# Reading a minibinder interface, swap by swap

The target is a bacterial GatB/YqeY domain-containing protein.

Target sequence: MLLEQIKADSLEARKRNSKEPGVHTRRVSLLGTLYAEASRVGKDAANRPSTDEEVLAVVRKFIKNLDETIAVLQKAGKNTAGQLEEKAILEGYLPRQLSSEELRAAIESIVADLGEKSPKAMGEVMKQLKERYGGQFDGKLASEAARTILNR

Starting binder: SAPPSSPRARREARAVRRRFKELMAEILSDREERRMLRLLERALESGKISAKASDNEIAAFGAKLLLKVQ

Predicted structure:
């Protein structure tokens, strides 16, 4: 389960940092904090282990906060290498994300299968996209791409 | 929500300030850090950020404060 994977990765990071002091400090801190926050969701909800869906929501929240931090630091001319490293670590817990090209191809395939290319098909296109690739794309970007394709 | 006047509430607020310093140490100049710590303290007093905030939340809040000192 995803929560136990994060715990194991946190422990492994601590073991590596013990062998190479100072090299893994950021990873140790990030995963320790992530595990604490992710564990708390299920405990607070019903005194149970957090589900994979609950853990993923925490991972996505951490990434959202990092993206905001990175944008501000870049605008301020500050170094973002550490934040980008943290983001890359967190993205490793997400399902594989479709590229823009893959997303467009998936939408075009669904539209072709439906046999209707009009804005009225938007709901069915998004439904099938979610069924096939749920969690692998940004819903806003997907709806924008679908709208463009359905209006051709 | 009660004012943070208890010894425990004060300890928690000091801990948030300490963690903020650690999180932002490699990013901020000393001058920026001092100004942002004053803003953080006011935010803790007003409840804009919880004394129980995670490091991820503290760092994100700190980035927002940086915009104010720019």
């Amino acid at each position: 389960m995803l929560l136990e994977q994060i715990k194991a990765d946190s422990l492994e990071a601590r073991k590596r940092n013990s062998k190479e002091p100072g090299v893994h400090t950021r990873r140790v801190s990030l995963l320790g904090t992530l595990y604490a926050e992710a564990s708390r969701v299920g405990k607070d909800a019903a005194n149970r282990p957090s589900t994979d869906e609950e853990v993923l929501a925490v991972v996505r929240k951490f990434i959202k906060n990092l993206d905001e931090t990175i944008a501000v630091l870049q605008k301020a001319g500050k170094n973002t290498a550490g934040q980008l490293e943290e983001k890359a670590i967190l993205e490793g817990y997400l399902p594989r994300q479709l590229s823009s090209e893959e997303l467009r191809a998936a939408i075009e395939s669904i539209v072709a299968d439906l046999g209707e290319k009009s804005p009225k098909a938007m709901g069915e296109v998004m439904k099938q996209l979610k069924e096939r690739y749920g969690g692998q794309f940004d819903g806003k970007l997907a709806s924008e791409a679908a709208r463009t394709i359905l209006n051709r | 929500s009660a004012p943070p006047s208890s010894p425990r509430a004060r300890r928690e607020a000091r801990a948030v300030r300490r963690r903020f310093k650690e999180l932002m140490a490699e990013i901020l100049s000393d001058r920026e850090e001092r100004r942002m710590l004053r803003l953080l303290e006011r935010a803790l007093e007003s409840g804009k950020i919880s004394a129980k905030a995670s490091d991820n939340e503290i760092a994100a809040f700190g980035a927002k404060l940086l915009l104010k000192v720019q």

Every structure and binding outcome here is a computer prediction, not a measurement.

## Glu26→Phe + Asn56→Asp + Ala60→Leu

Which is predicted to bind more strongly, this mutant or the starting binder? The starting binder. There, Glu26 forms a salt bridge with target Arg26, Asn56 sits against target Phe62 and Asn65, and Ala60 also meets Asn65. The mutant cannot be placed reliably, and no single swap can be blamed.

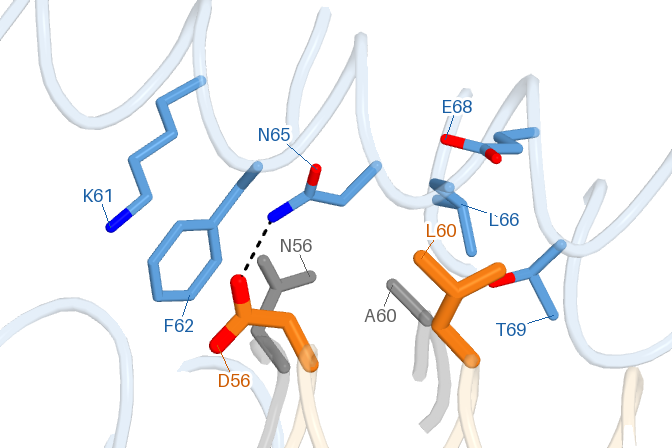
Asn56→Asp + Ala60→Leu near target Phe62, Asn65 and Glu68, with old side chains gray, new ones orange and target residues blue. Throughout, dashed lines are the polar contacts of just the one model drawn; the text counts only contacts that most of the models share.

## Ala63→Leu + Leu66→Gly

Should we expect better or worse binding here? Far worse, with no dependable pose. In the binder's third helix, Ala63 normally rests on target Thr69 and Val72, and Leu66 on target Ala76. Leucine may crowd the first site, while glycine removes a side chain and may loosen the helix.

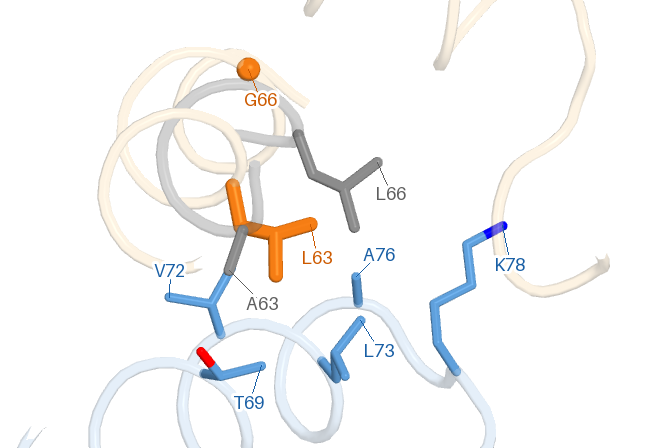
Ala63→Leu + Leu66→Gly beside target Thr69, Val72 and Ala76.

## Asn56→His

Would skipping this mutant mean missing a better binder? No, predicted binding declines. Binder Asn56 hydrogen-bonds to target Asn65 while nestling against Phe62. Histidine leaves the pose uncertain, perhaps because its ring cannot reproduce the amide's geometry.

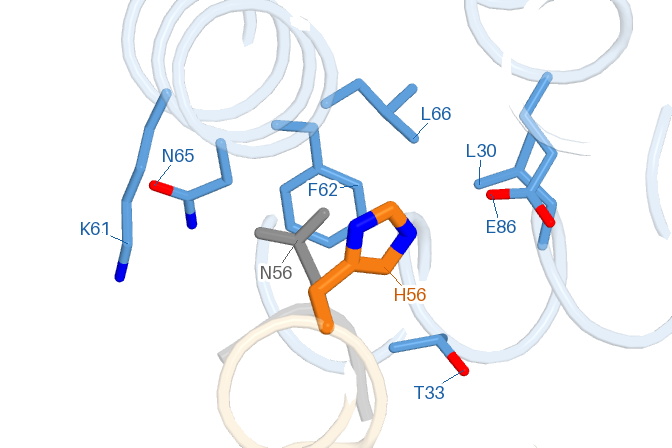
Asn56→His among target Lys61, Phe62, Asn65 and Leu66.

## Glu26→Phe

What is this swap's predicted effect on binding? Negative. Phenylalanine cannot keep the salt bridge from the binder's first helix to target Arg26. That may contribute, but without a trustworthy pose the cause stays open.

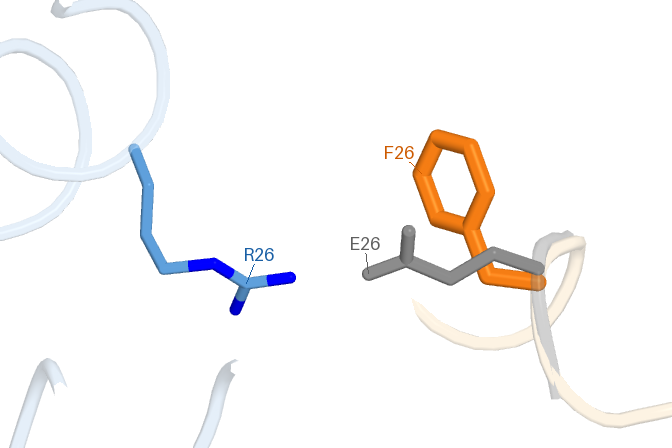
Glu26→Phe laid onto the earlier pose, beside target Arg26.

## Asn56→Ser + Ala60→Ser

Do two serines weaken or strengthen the modelled association? They weaken it greatly, and no clear pose emerges. Both original residues lean on target Asn65. Serine may be too short to replace the amide at 56, though the two swaps cannot be separated. The starting binder remains the best design so far.

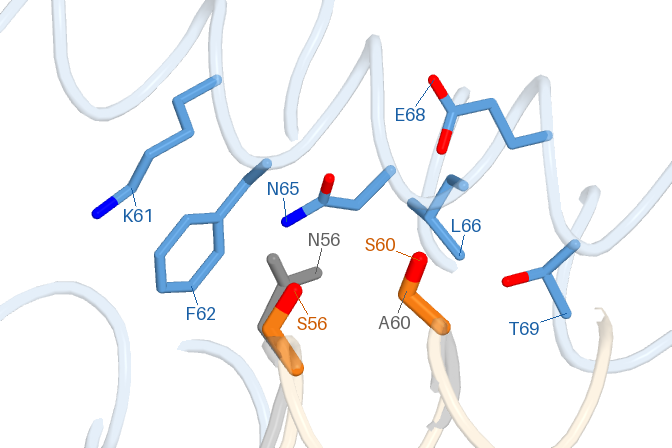
Asn56→Ser + Ala60→Ser laid onto the earlier pose, near target Phe62 and Asn65.

## Ala60→Asn

Which looks stronger in the prediction, asparagine or alanine at 60? Asparagine. It keeps alanine's packing against target Asn65 and adds hydrogen bonds to that residue's backbone and to target Glu68, so its longer reach probably helps. Elsewhere, binder Lys64 gains a salt bridge to Glu68, and binder Leu66 meets target Lys78. We carry Asn60 forward.

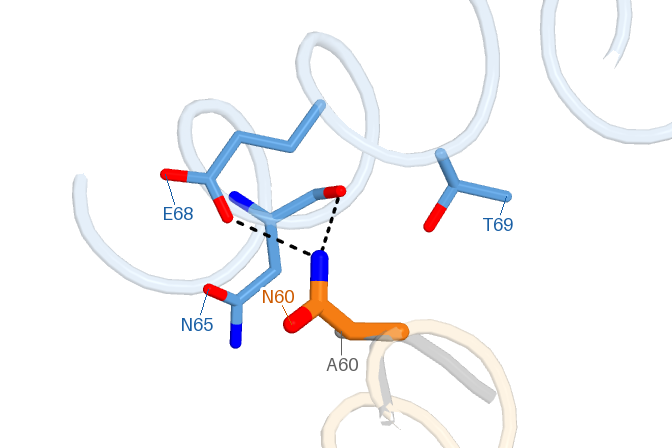
Ala60→Asn beside target Asn65, Glu68 and Thr69.

## Asn56→Asp

If we ordered this mutant, would we expect better or worse binding than the best design so far? Worse. Binder Asn56 hydrogen-bonds to target Asn65 and the backbone of Phe62. With aspartate, the binder sits differently and position 56 meets target Asn79 instead. Aspartate has a similar shape but lacks the amide's hydrogen-bond donor, which the original site may need.

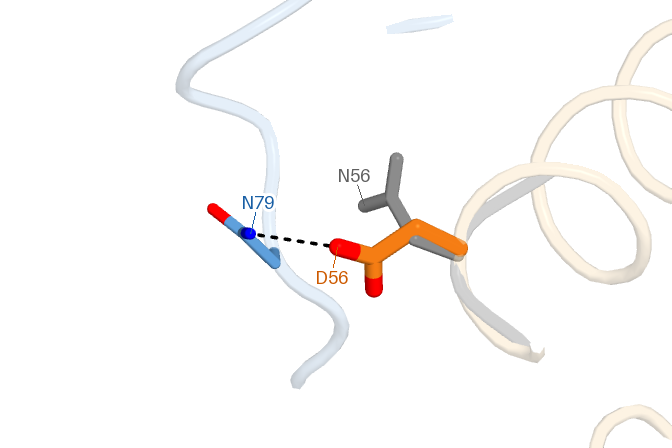
Asn56→Asp near target Asn79, with the old binder laid onto the new pose.

## Asp55→Asn + Glu57→His

Would dropping this pair cost us a better binder? Yes, predicted binding improves. Binder position 55 only grazes target Ser29 and Thr33, before and after, while 57 gives up a salt bridge with target Lys61 and merely brushes Asn65. These contacts don't explain the gain, and neither swap can take sole credit. Both go forward.

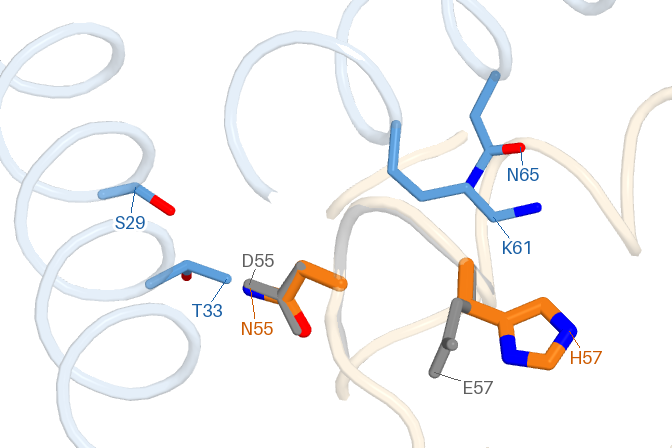
Asp55→Asn + Glu57→His near target Ser29, Thr33, Lys61 and Asn65.

## Asn60→Leu

What verdict describes this swap's effect on computed binding? Positive. Leucine gives up asparagine's hydrogen bonds but lies across target Asn65, Glu68 and Thr69. Binder Ala63 trades target Thr69 for Leu73, and binder Leu67 gains target Lys75 and Ala76. Covering this stretch of target helix seems to matter more than hydrogen bonding to it, and leucine also suits the binder's own helix.

Leu60 stays. Notice that it also appeared in the first mutant: a losing combination can hide a useful residue.

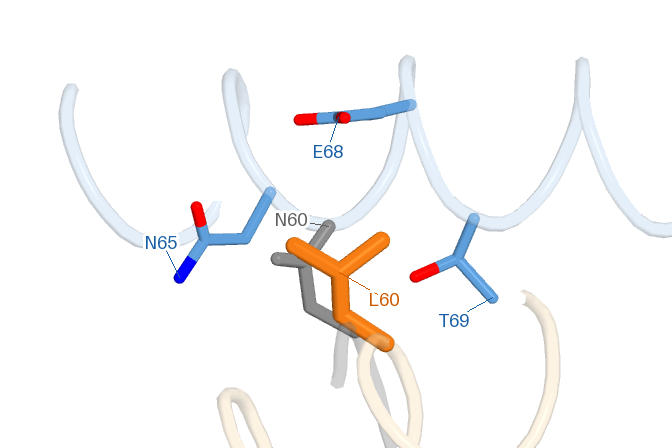
Asn60→Leu beside target Asn65, Glu68 and Thr69.

## Glu32→Gln + Ala59→Ser

Does this pair weaken or strengthen the predicted association? It weakens it. Glu32, in the binder's second helix, forms a salt bridge with target Lys78, whereas neutral glutamine finds no lasting partner. Binder position 59 hardly reaches target Thr69 with either side chain. The lost charge pair is a plausible cause, but serine may share the blame.

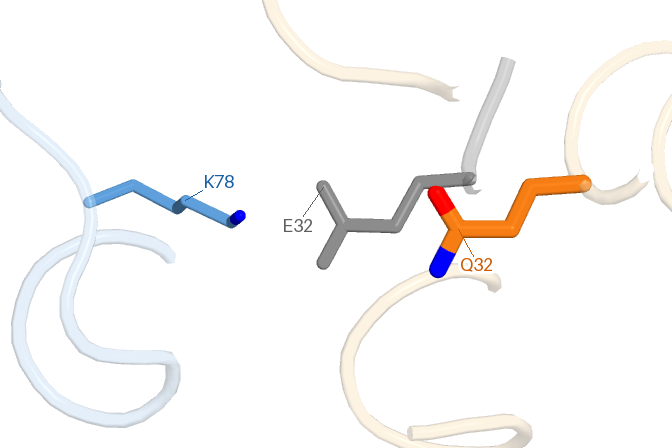
Glu32→Gln beside target Lys78.

## Asn56→Asp, with Leu60 present

Which is modelled to bind more strongly, this mutant or the best design so far? The best design so far. Binder Asp56 still touches target Phe62 and hydrogen-bonds to Asn65, but loses the bond to Phe62's backbone and the packing on Asn65. A backbone carbonyl needs a donor, which again suggests that the amide matters.

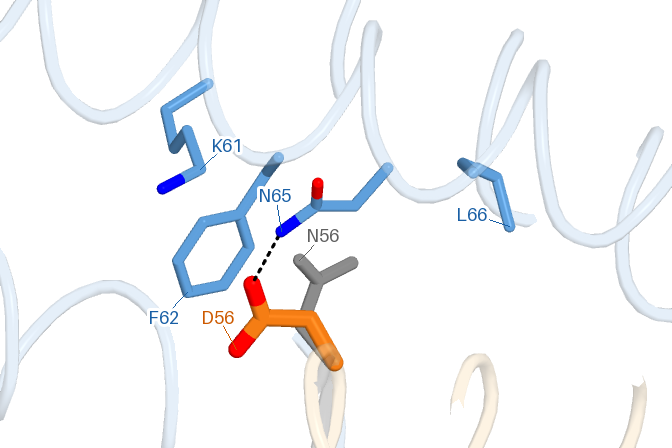
Asn56→Asp among target Lys61, Phe62, Asn65 and Leu66.

## Ile27→Asp + Asn56→Asp + Ala63→Phe

Suppose we order this one: is binding expected to be better or worse? Far worse, and the binder cannot be placed with confidence. Binder Ile27 had rested against target Leu73 and Lys78, and binder Ala63 against target Val72 and Leu73. A charge and a bulky ring may both fit this largely nonpolar patch poorly, on top of an aspartate at 56 that already loses alone.

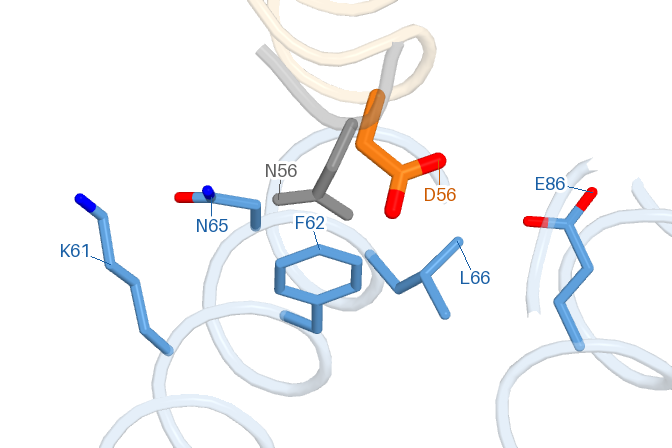
Asn56→Asp near target Phe62, Asn65 and Glu86.

## Glu26→Phe, with Leu60 present

Would leaving this swap out mean overlooking a better binder? No, computed binding falls. In this background, neither glutamate nor phenylalanine at binder position 26 touches the target consistently, so the contacts don't explain the loss. That cautions us against blaming the earlier result solely on a broken salt bridge.

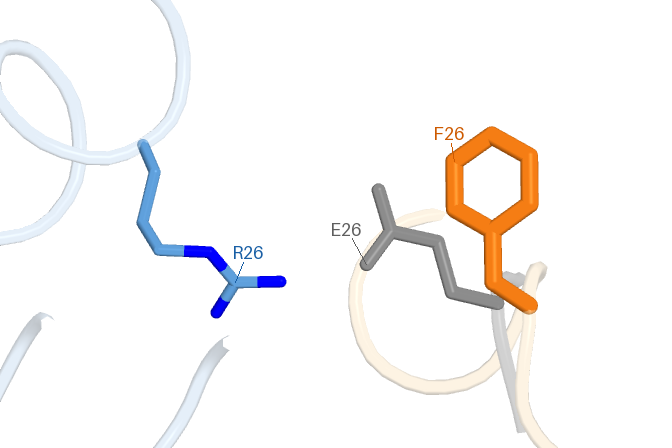
Glu26→Phe near target Arg26.

## Ser54→Tyr + Ala59→Leu

How does this pair affect predicted binding? Negatively. Ser54, in a binder loop, lies against target Glu37, while tyrosine there holds no stable contact. Binder Ala59 only skimmed target Thr69, but leucine meets target Thr33 and Glu37 in a changed pose. Perhaps the original arrangement lacks room for one or both larger side chains.

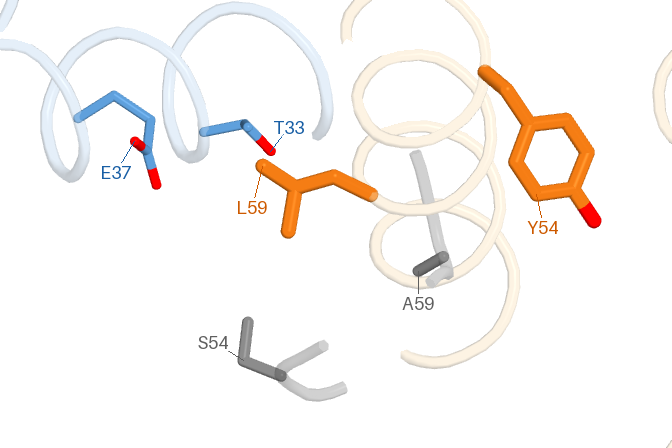
Ser54→Tyr + Ala59→Leu near target Thr33 and Glu37, with the old binder laid onto the new pose.

## Glu26→Arg + Leu66→Ala + Leu67→Val

Do these swaps strengthen or weaken the computed association? They weaken it sharply, leaving no reliable pose. Binder Leu66 had covered target Ala76 and Lys78, and binder Leu67 target Val72, Lys75 and Ala76. Shorter side chains probably surrender some of that packing. Binder Glu26 had no persistent contact, though reversing its charge could also matter.

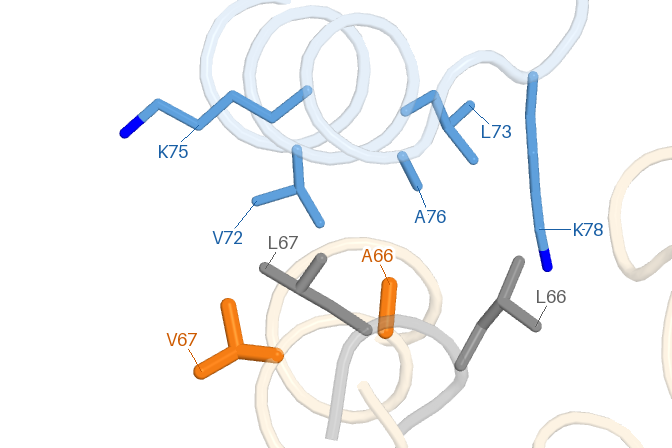
Leu66→Ala + Leu67→Val beside target Val72, Lys75, Ala76 and Lys78.

## His57→Glu + Lys64→Tyr + Val69→Ile

Which ranks higher for predicted binding, this mutant or the best design so far? The mutant. Binder Tyr64 replaces lysine's salt bridge to target Glu68 with a hydrogen bond, keeps the packing there and extends to target Val72. Binder Ala63 also regains target Thr69. The restored Glu57 only grazes target Asn65, and binder position 69 makes no regular contact before or after. The ring's wider coverage is an appealing explanation, but the swaps came together, and all three are kept.

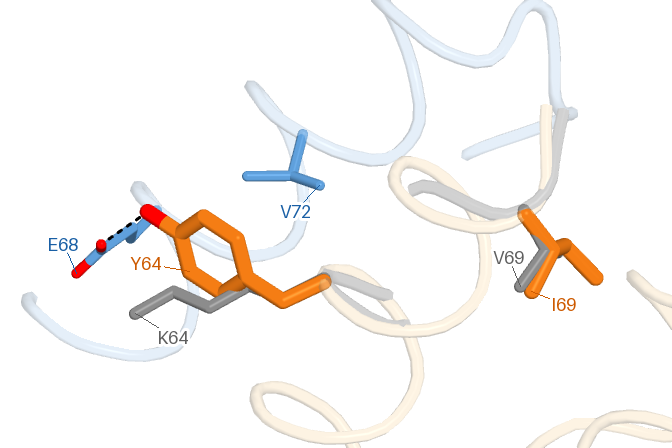
Lys64→Tyr + Val69→Ile, with target Glu68 and Val72.

## What this target wants from a binder

That last mutant is the best design overall, predicted to bind far better than the start. Its net changes are Asp55→Asn + Ala60→Leu + Lys64→Tyr + Val69→Ile.

Final binder: SAPPSSPRARREARAVRRRFKELMAEILSDREERRMLRLLERALESGKISAKASNNEIALFGAYLLLKIQ

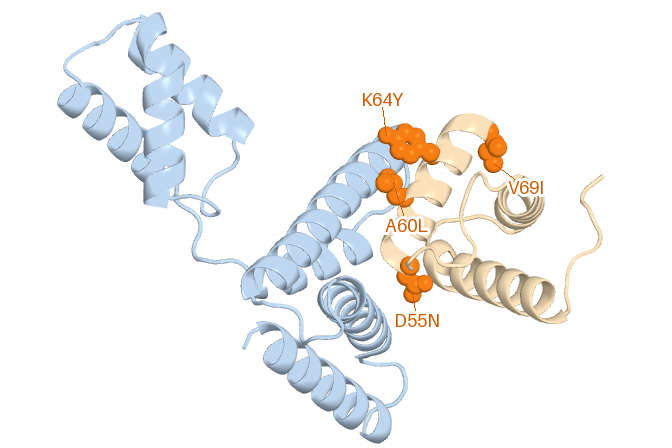
The final complex, with the target pale blue, the binder pale orange and side chains that differ from the start as orange spheres.

The predictions favor a third binder helix that covers the target from Phe62 to Lys78. At its start they favor amides: Asn56 bonds to target Asn65 and the backbone of Phe62, and in the final model Asn55 bonds to target Ser29 and Thr33. Farther along they favor broad packing, with leucine at 60, tyrosine at 64 and leucines at 66 and 67 around a small alanine at 63. From the other helices, Ile27 covers target Leu73 and Lys78, while Glu26 and Glu32 pair with target Arg26 and Lys78, respectively.

They disfavor aspartate or histidine at binder position 56 and phenylalanine at 26. Less certainly, because these swaps came in combinations, they disfavor added bulk at 54, 59 or 63, serine at 56 or 60, shorter side chains at 66 and 67, an acid at 27 and loss of the acid at 32.